# A minibinder at the strand edge of an RNA-binding protein

A histidine stands at the entrance to a short strand of the target, an RNA-binding protein from Eubacteriales, and touches both a helix and a strand of the starting minibinder. All structures and changes in binding described here come from computation rather than experiment.

Target: MVIYEQGGLVKSLSGHDKNEIFVILREEGEYLYLADGKTRTSDKPKRKNKKHVQIIHVKKEELNQKLVQGLPVTDVEIKTFIRHFKREN

Starting binder: MKKEYTLRIIVKNEKLKNLDEEKRNELINRLREVIEKFLPPYPFILMLNPKEDKVKITISVEAEEEEEEEIKKLKEKIKKEVEKFIEEFLSQ

The predicted pose of the binder on its target:
């Protein structure tokens, strides 16, 4: 079973945003609410079916804890995390 | 002064090739739990990258410059625990 943790990353497999990387803000059934801190901000996330994404097994603990607690995350935090991941991979 | 330390661990085991997708996901989920127990109080980013015959683990932690030796010891401790866990997981 794939676990889609809040504060984790996915890669889009299809659509206009194919190959783009998003932070998982929350999971709801078959769907994920995703943000990149750019065109899909934390307050206007993209809703995407899990079958259209590929999980990336990475987690930023600080971001996960904020999201689990219902605390706001900033677009800067989201962009910085994605940028860090791309730099290291 | 705060510094970012990157810990890179590679655990190779030929039996990893025999895992189907469900077992591989189970291994990854359990490895995450095993590793995360060692990381508080450090802010961290944990990445697990399964390959055919190995698992690559990258851990970024934020710690004081004076803690460098402690972080090196942490890496070795995590490596030993992960190797032990993977071997046990594959023997079942």
């Amino acid at each position: 079973m794939v676990i889609y943790e809040q504060g984790g990353l996915v890669k889009s497999l299809s659509g206009h945003d194919k190959n783009e990387i998003f932070v998982i803000l929350r999971e709801e059934g078959e769907y994920l609410y995703l943000a990149d801190g750019k065109t899909r901000t934390s307050d206007k996330p993209k809703r995407k079916n899990k079958k259209h994404v590929q999980i990336i097994h990475v987690k930023k603990e600080e971001l996960n804890q904020k999201l689990v607690q219902g605390l706001p995350v900033t677009d800067v935090e989201i962009k910085t995390f994605i940028r860090h991941f791309k730099r290291e991979n | 002064m705060k510094k970012e330390y990157t810990l890179r661990i590679i655990v190779k085991n030929e039996k990893l090739k025999n895992l189907d997708e469900e077992k591989r996901n189970e291994l990854i989920n359990r490895l995450r739990e095993v590793i995360e127990k060692f990381l508080p109080p450090y802010p961290f980013i944990l990445m697990l990258n399964p390959k055919e015959d190995k698992v690559k683990i990258t851990i970024s932690v934020e710690a004081e410059e004076e803690e460098e030796e402690e972080i090196k010891k942490l890496k070795e401790k995590i490596k030993k625990e992960v190797e032990k866990f993977i071997e046990e997981f594959l023997s079942q």

That histidine is His57. The backbones of binder Phe44, Leu46 and Leu48 pair with target Glu61, Lys59 and His57, while the binder's second helix lies against the target's N-terminus. Each mutant is compared with the template, the best design up to that point.

## 1. I45K + L46W

I45K + L46W is predicted to be strongly deleterious. Binder Ile45 rests against target Lys60, Phe81 and His84, whereas the mutant cannot be placed reliably. Lysine brings charge to a largely nonpolar contact and tryptophan adds bulk to the paired strand; either could be responsible.

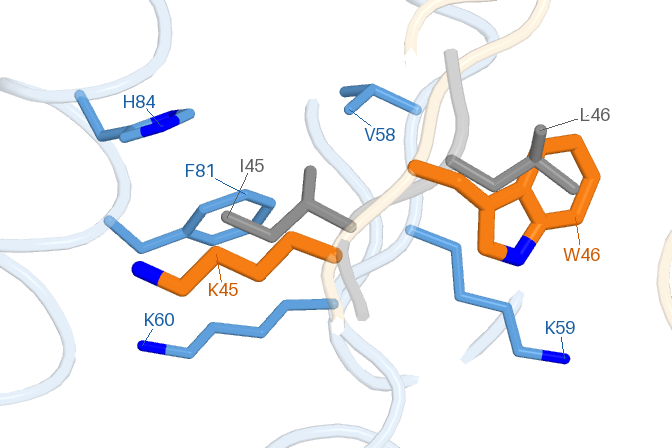
I45K + L46W overlaid on the template's pose near target Lys59, Phe81 and His84, with old side chains gray, new ones orange and target residues blue. The close-ups each come from a single predicted structure, whose polar contacts are dashed; the text counts only contacts that most of the models share.

## 2. N25D + F44V

N25D + F44V is expected to hurt badly. Binder Asn25 only grazes target Met1 and Val2, but Phe44 lies against target Glu61. No dependable complex emerges, possibly because valine offers much less surface than the ring.

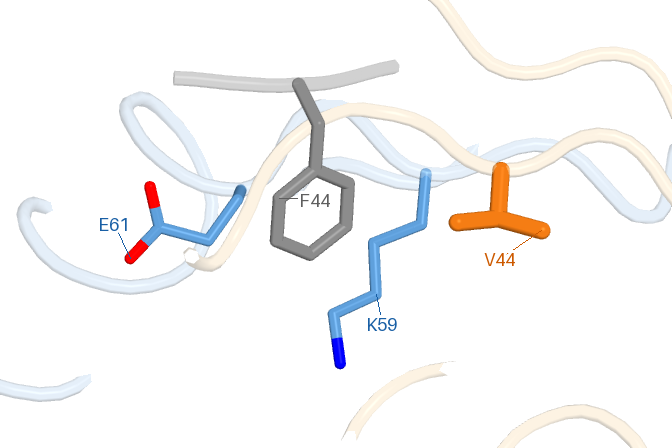
F44V overlaid on the template's pose beside target Lys59 and Glu61.

## 3. F44P + M47I

For F44P + M47I, the prediction is severely deleterious, with the binding mode unresolved. Proline lacks the amide hydrogen used in strand pairing. Branched isoleucine may also fit poorly where flexible binder Met47 reaches target Val58, Phe85 and Asn89.

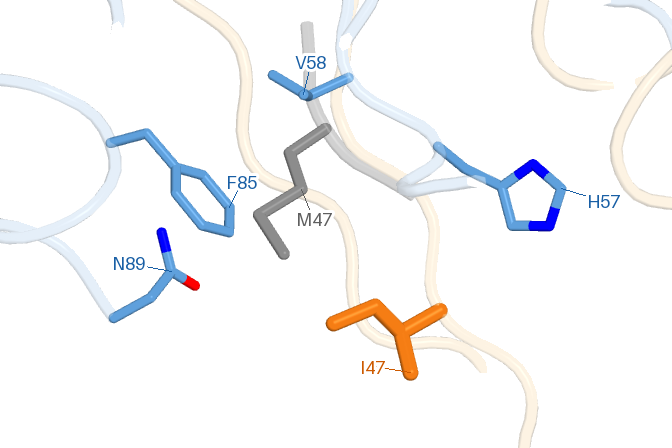
M47I overlaid on the template's pose near target Val58, Phe85 and Asn89.

## 4. F44H + I45E

F44H + I45E is expected to hurt greatly, and its placement is uncertain. Histidine offers target Glu61 a smaller, more polar ring, while glutamate would probably pay to shed water beside target Phe81.

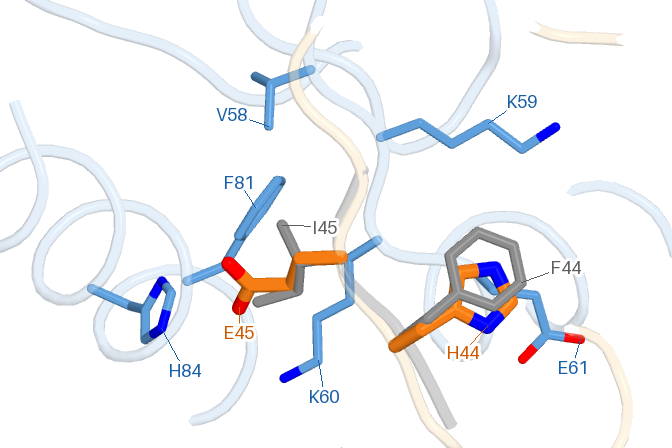
F44H + I45E overlaid on the template's pose near target Glu61, Phe81 and His84.

## 5. I28Y + I45Q

A strongly deleterious effect is predicted for I28Y + I45Q, which yields no trustworthy complex. Tyrosine may crowd target His57, which binder Ile28 touches. Glutamine is uncharged, so any difficulty at binder position 45 would extend beyond charge.

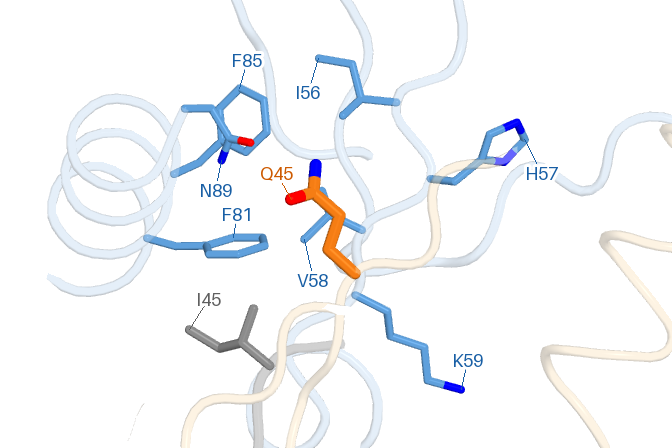
I45Q overlaid on the template's pose near target Val58 and Phe81.

## 6. N29L + I45E

N29L + I45E is predicted to be highly deleterious, without a settled binding mode. Binder Asn29 touches target Ile3 and hydrogen-bonds to the backbone of target Met1, a bond that leucine's side chain cannot make. Glutamate again replaces the nonpolar Ile45, so the costs cannot be separated.

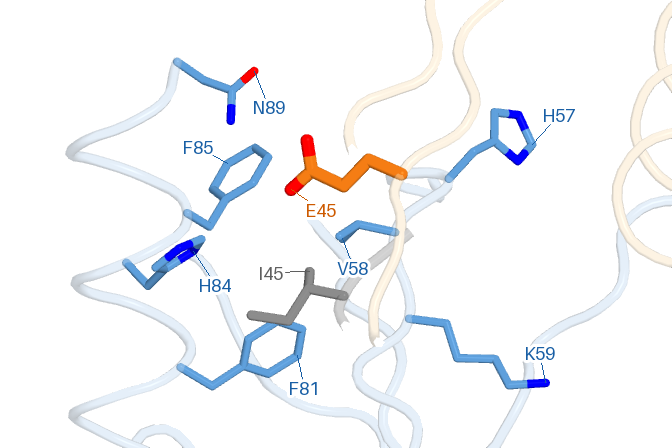
I45E overlaid on the template's pose near target Phe81 and His84.

## 7. E26D + F44W

E26D + F44W is predicted to be beneficial. Binder Trp44 preserves the backbone bond and side-chain contact with target Glu61, and also reaches target Lys59. A broad indole suits the aliphatic stems of these charged residues. Binder position 26 has no persistent contact before or after, making tryptophan the likelier contributor, although neither mutation is tested alone. Both enter the template.

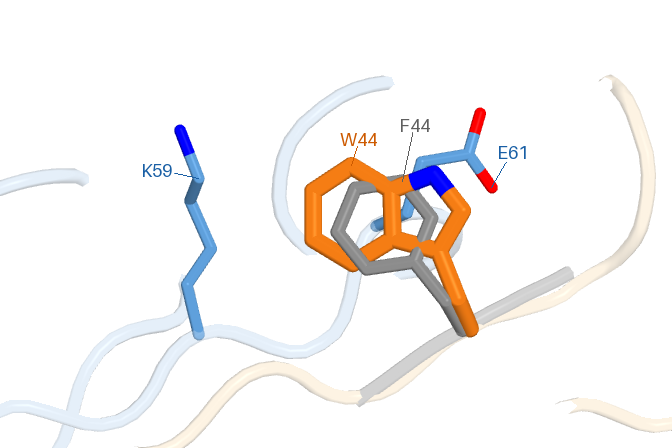
F44W beside target Lys59 and Glu61.

## 8. I28Y + L46D

I28Y + L46D is expected to hurt severely, leaving the binder without a reliable position. Tyrosine again replaces Ile28 next to target His57. Aspartate, a poor strand former, might weaken the backbone pairing of binder residue 46 with target Lys59.

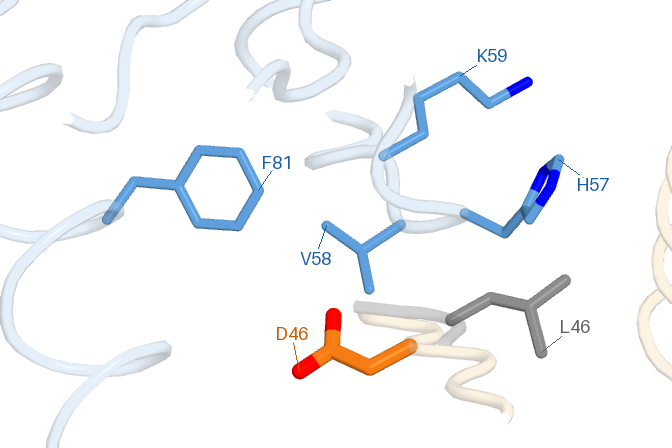
L46D near target His57, Val58 and Lys59.

## 9. W44H + I45D

The prediction for W44H + I45D is strongly deleterious, and no convincing complex forms. The binder gives up both the indole over target Lys59 and Glu61 and the hydrocarbon against target Phe81. Smaller, polar replacements probably cover these surfaces poorly.

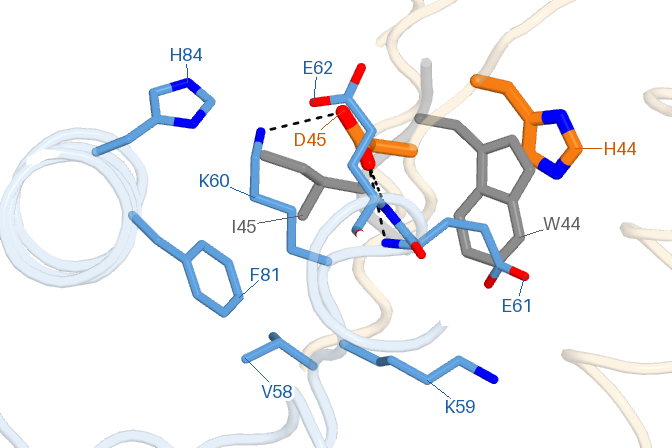
W44H + I45D near target Lys59, Glu61 and Phe81.

## 10. R32K + L46V

Though conservative, R32K + L46V is expected to hurt greatly. Binder Lys32 keeps arginine's salt bridge to target Glu5 and touches target His57, while Val46 still pairs with target Lys59. Binder Glu36 even loses its like-charge encounter with Glu5. These contacts do not explain the decline.

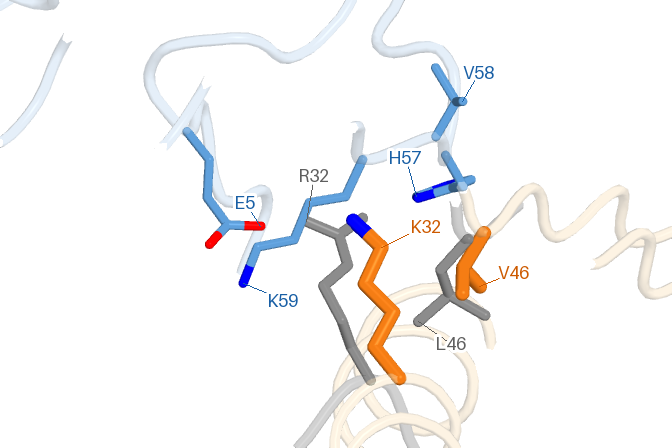
R32K + L46V near target Glu5, His57 and Lys59.

## 11. N29Q + L46I

N29Q + L46I is predicted to be markedly deleterious. Binder Gln29 still touches target Ile3 but loses the bond to target Met1, perhaps because it is too long. Ile46 retains its backbone pairing, yet its neighbours Ile45 and Met47 lose target Phe81 and Asn89, respectively. A new contact between binder Asn25 and target Val2, and relief of the Glu36 repulsion, apparently cannot compensate.

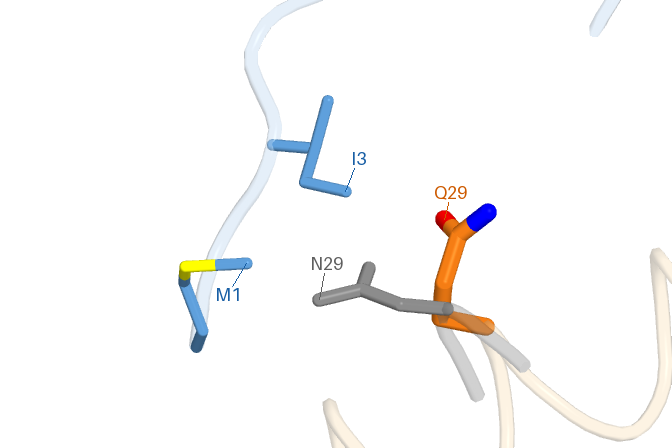
N29Q beside target Met1 and Ile3.

## 12. N25E + N49K

N25E + N49K is expected to help. Where binder Asn25 merely brushes the target, Glu25 lies against target Val2 and hydrogen-bonds to His57. Binder Lys49 bonds to target Asn89, whereas Asn49 has no lasting contact. Longer polar side chains seem to bridge gaps at the rim, though the credit cannot be divided. The template takes both mutations.

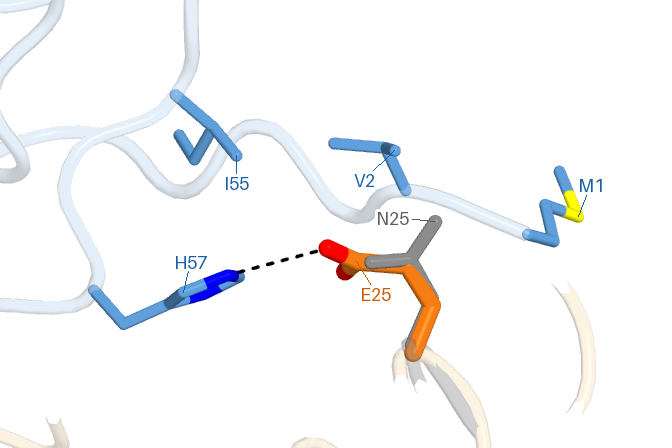
N25E near target Met1, Val2 and His57.

## 13. E4H + I45L

A deleterious effect is predicted for E4H + I45L. Binder His4 loses glutamate's hydrogen bond to target His84. Leu45 keeps target Phe81 and gains Val58, but leaves Lys60 and His84. Both mutations thus withdraw from His84, suggesting that shape matters at position 45 as well as hydrophobicity.

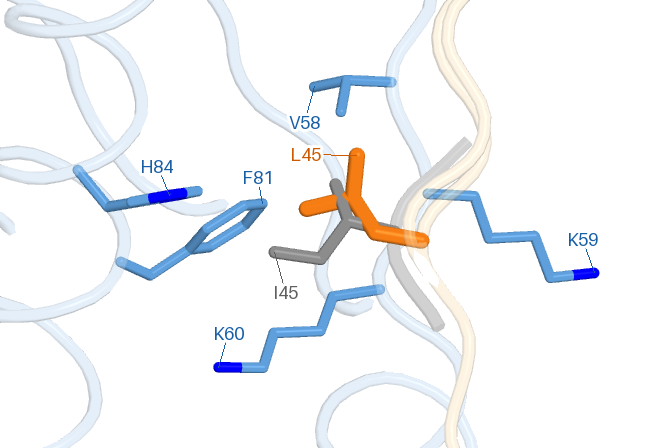
I45L among target Val58, Lys60, Phe81 and His84.

## 14. E22Y + L46F

E22Y + L46F is expected to hurt considerably. Binder residue 22 only skims target Met1 in either form. Phe46 keeps the backbone bond to target Lys59 and now presses against that residue, as does binder Glu36. The added contacts leave the result unexplained.

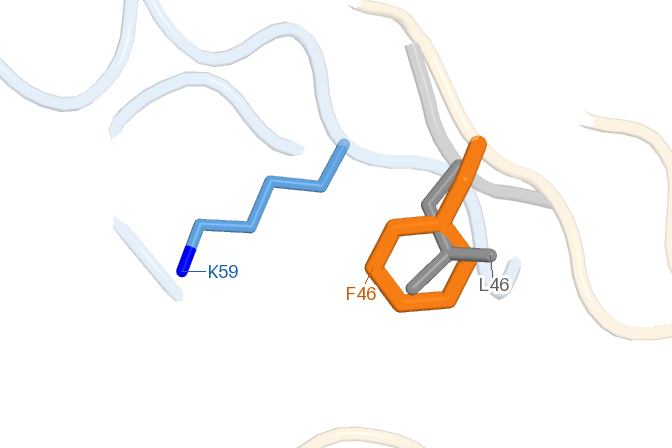
L46F beside target Lys59.

## 15. L48P + K49N

L48P + K49N is predicted to be strongly deleterious. Binder Pro48 touches target His57 but forfeits the backbone bond, consistent with its missing amide hydrogen. Asn49 gives up lysine's bond to target Asn89. Binder Met47 also shifts from target Asn89 to Glu88, and binder Arg32 loses a hydrogen bond to His57 while approaching the like-charged target Lys59.

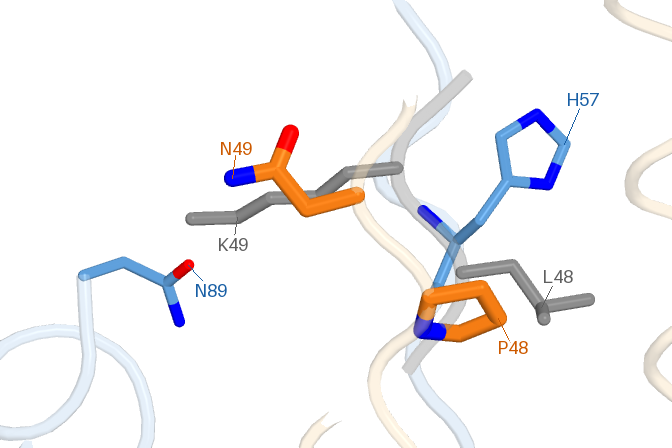
L48P + K49N near target His57 and Asn89.

## 16. E67K + F85V

The prediction for E67K + F85V is beneficial, and both mutations join the template. These positions lie in the binder's third helix and make no persistent target contact before or after. Elsewhere, binder Asp26 gains a hydrogen bond to the backbone of target Met1. An indirect adjustment is possible, but the contacts reveal no mechanism.

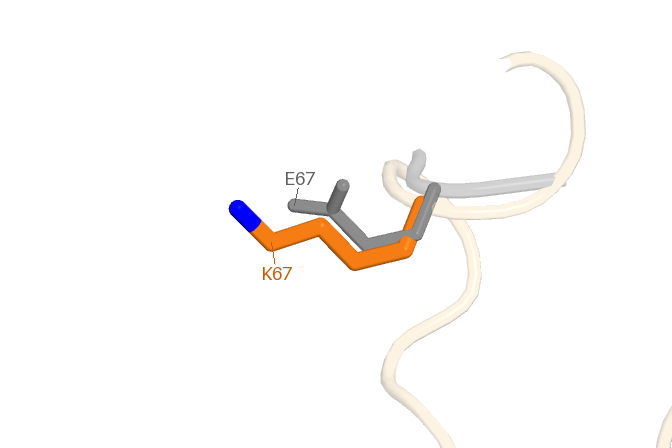
E67K, with no target residue near enough to be drawn.

## The resulting design

Mutant 16 is the best overall, carrying N25E + E26D + F44W + N49K + E67K + F85V. Its interface is modelled with confidence, and its predicted binding is far better than that of the starting design.

Final binder: MKKEYTLRIIVKNEKLKNLDEEKREDLINRLREVIEKFLPPYPWILMLKPKEDKVKITISVEAEEEKEEEIKKLKEKIKKEVEKVIEEFLSQ

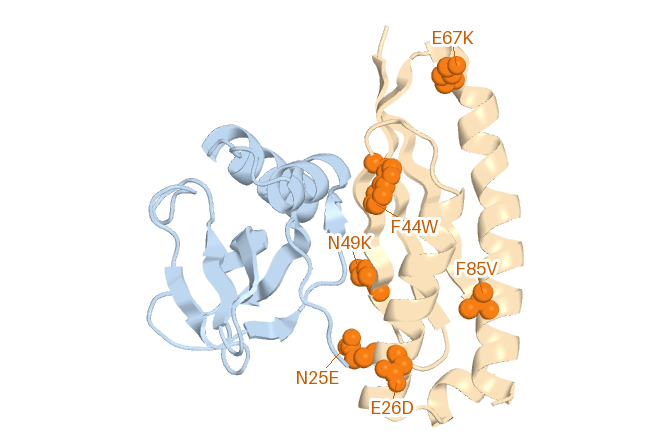
The final complex, with the target pale blue, the binder pale orange and side chains that differ from the start as orange spheres.

## What the target asks of a binder

The predictions favor an unbroken binder strand paired with target His57, Lys59 and Glu61. On that strand they favor a large aromatic at 44, preferably tryptophan, isoleucine at 45 against target Phe81 and His84, leucine at 46 and 48, and flexible methionine at 47 toward target Val58 and Phe85.

Around this core, the favored binder keeps Ile28 against target His57, Asn29 bonded to target Met1, Arg32 paired with target Glu5, and Glu4 bonded to target His84. Long polar residues at binder positions 25 and 49 reach target His57 and Asn89.

The predictions disfavor proline in the paired strand, small or polar residues at 44 and 45, and even conservative replacements of Leu46. Because every mutant carries two mutations, these preferences are inferred from combinations.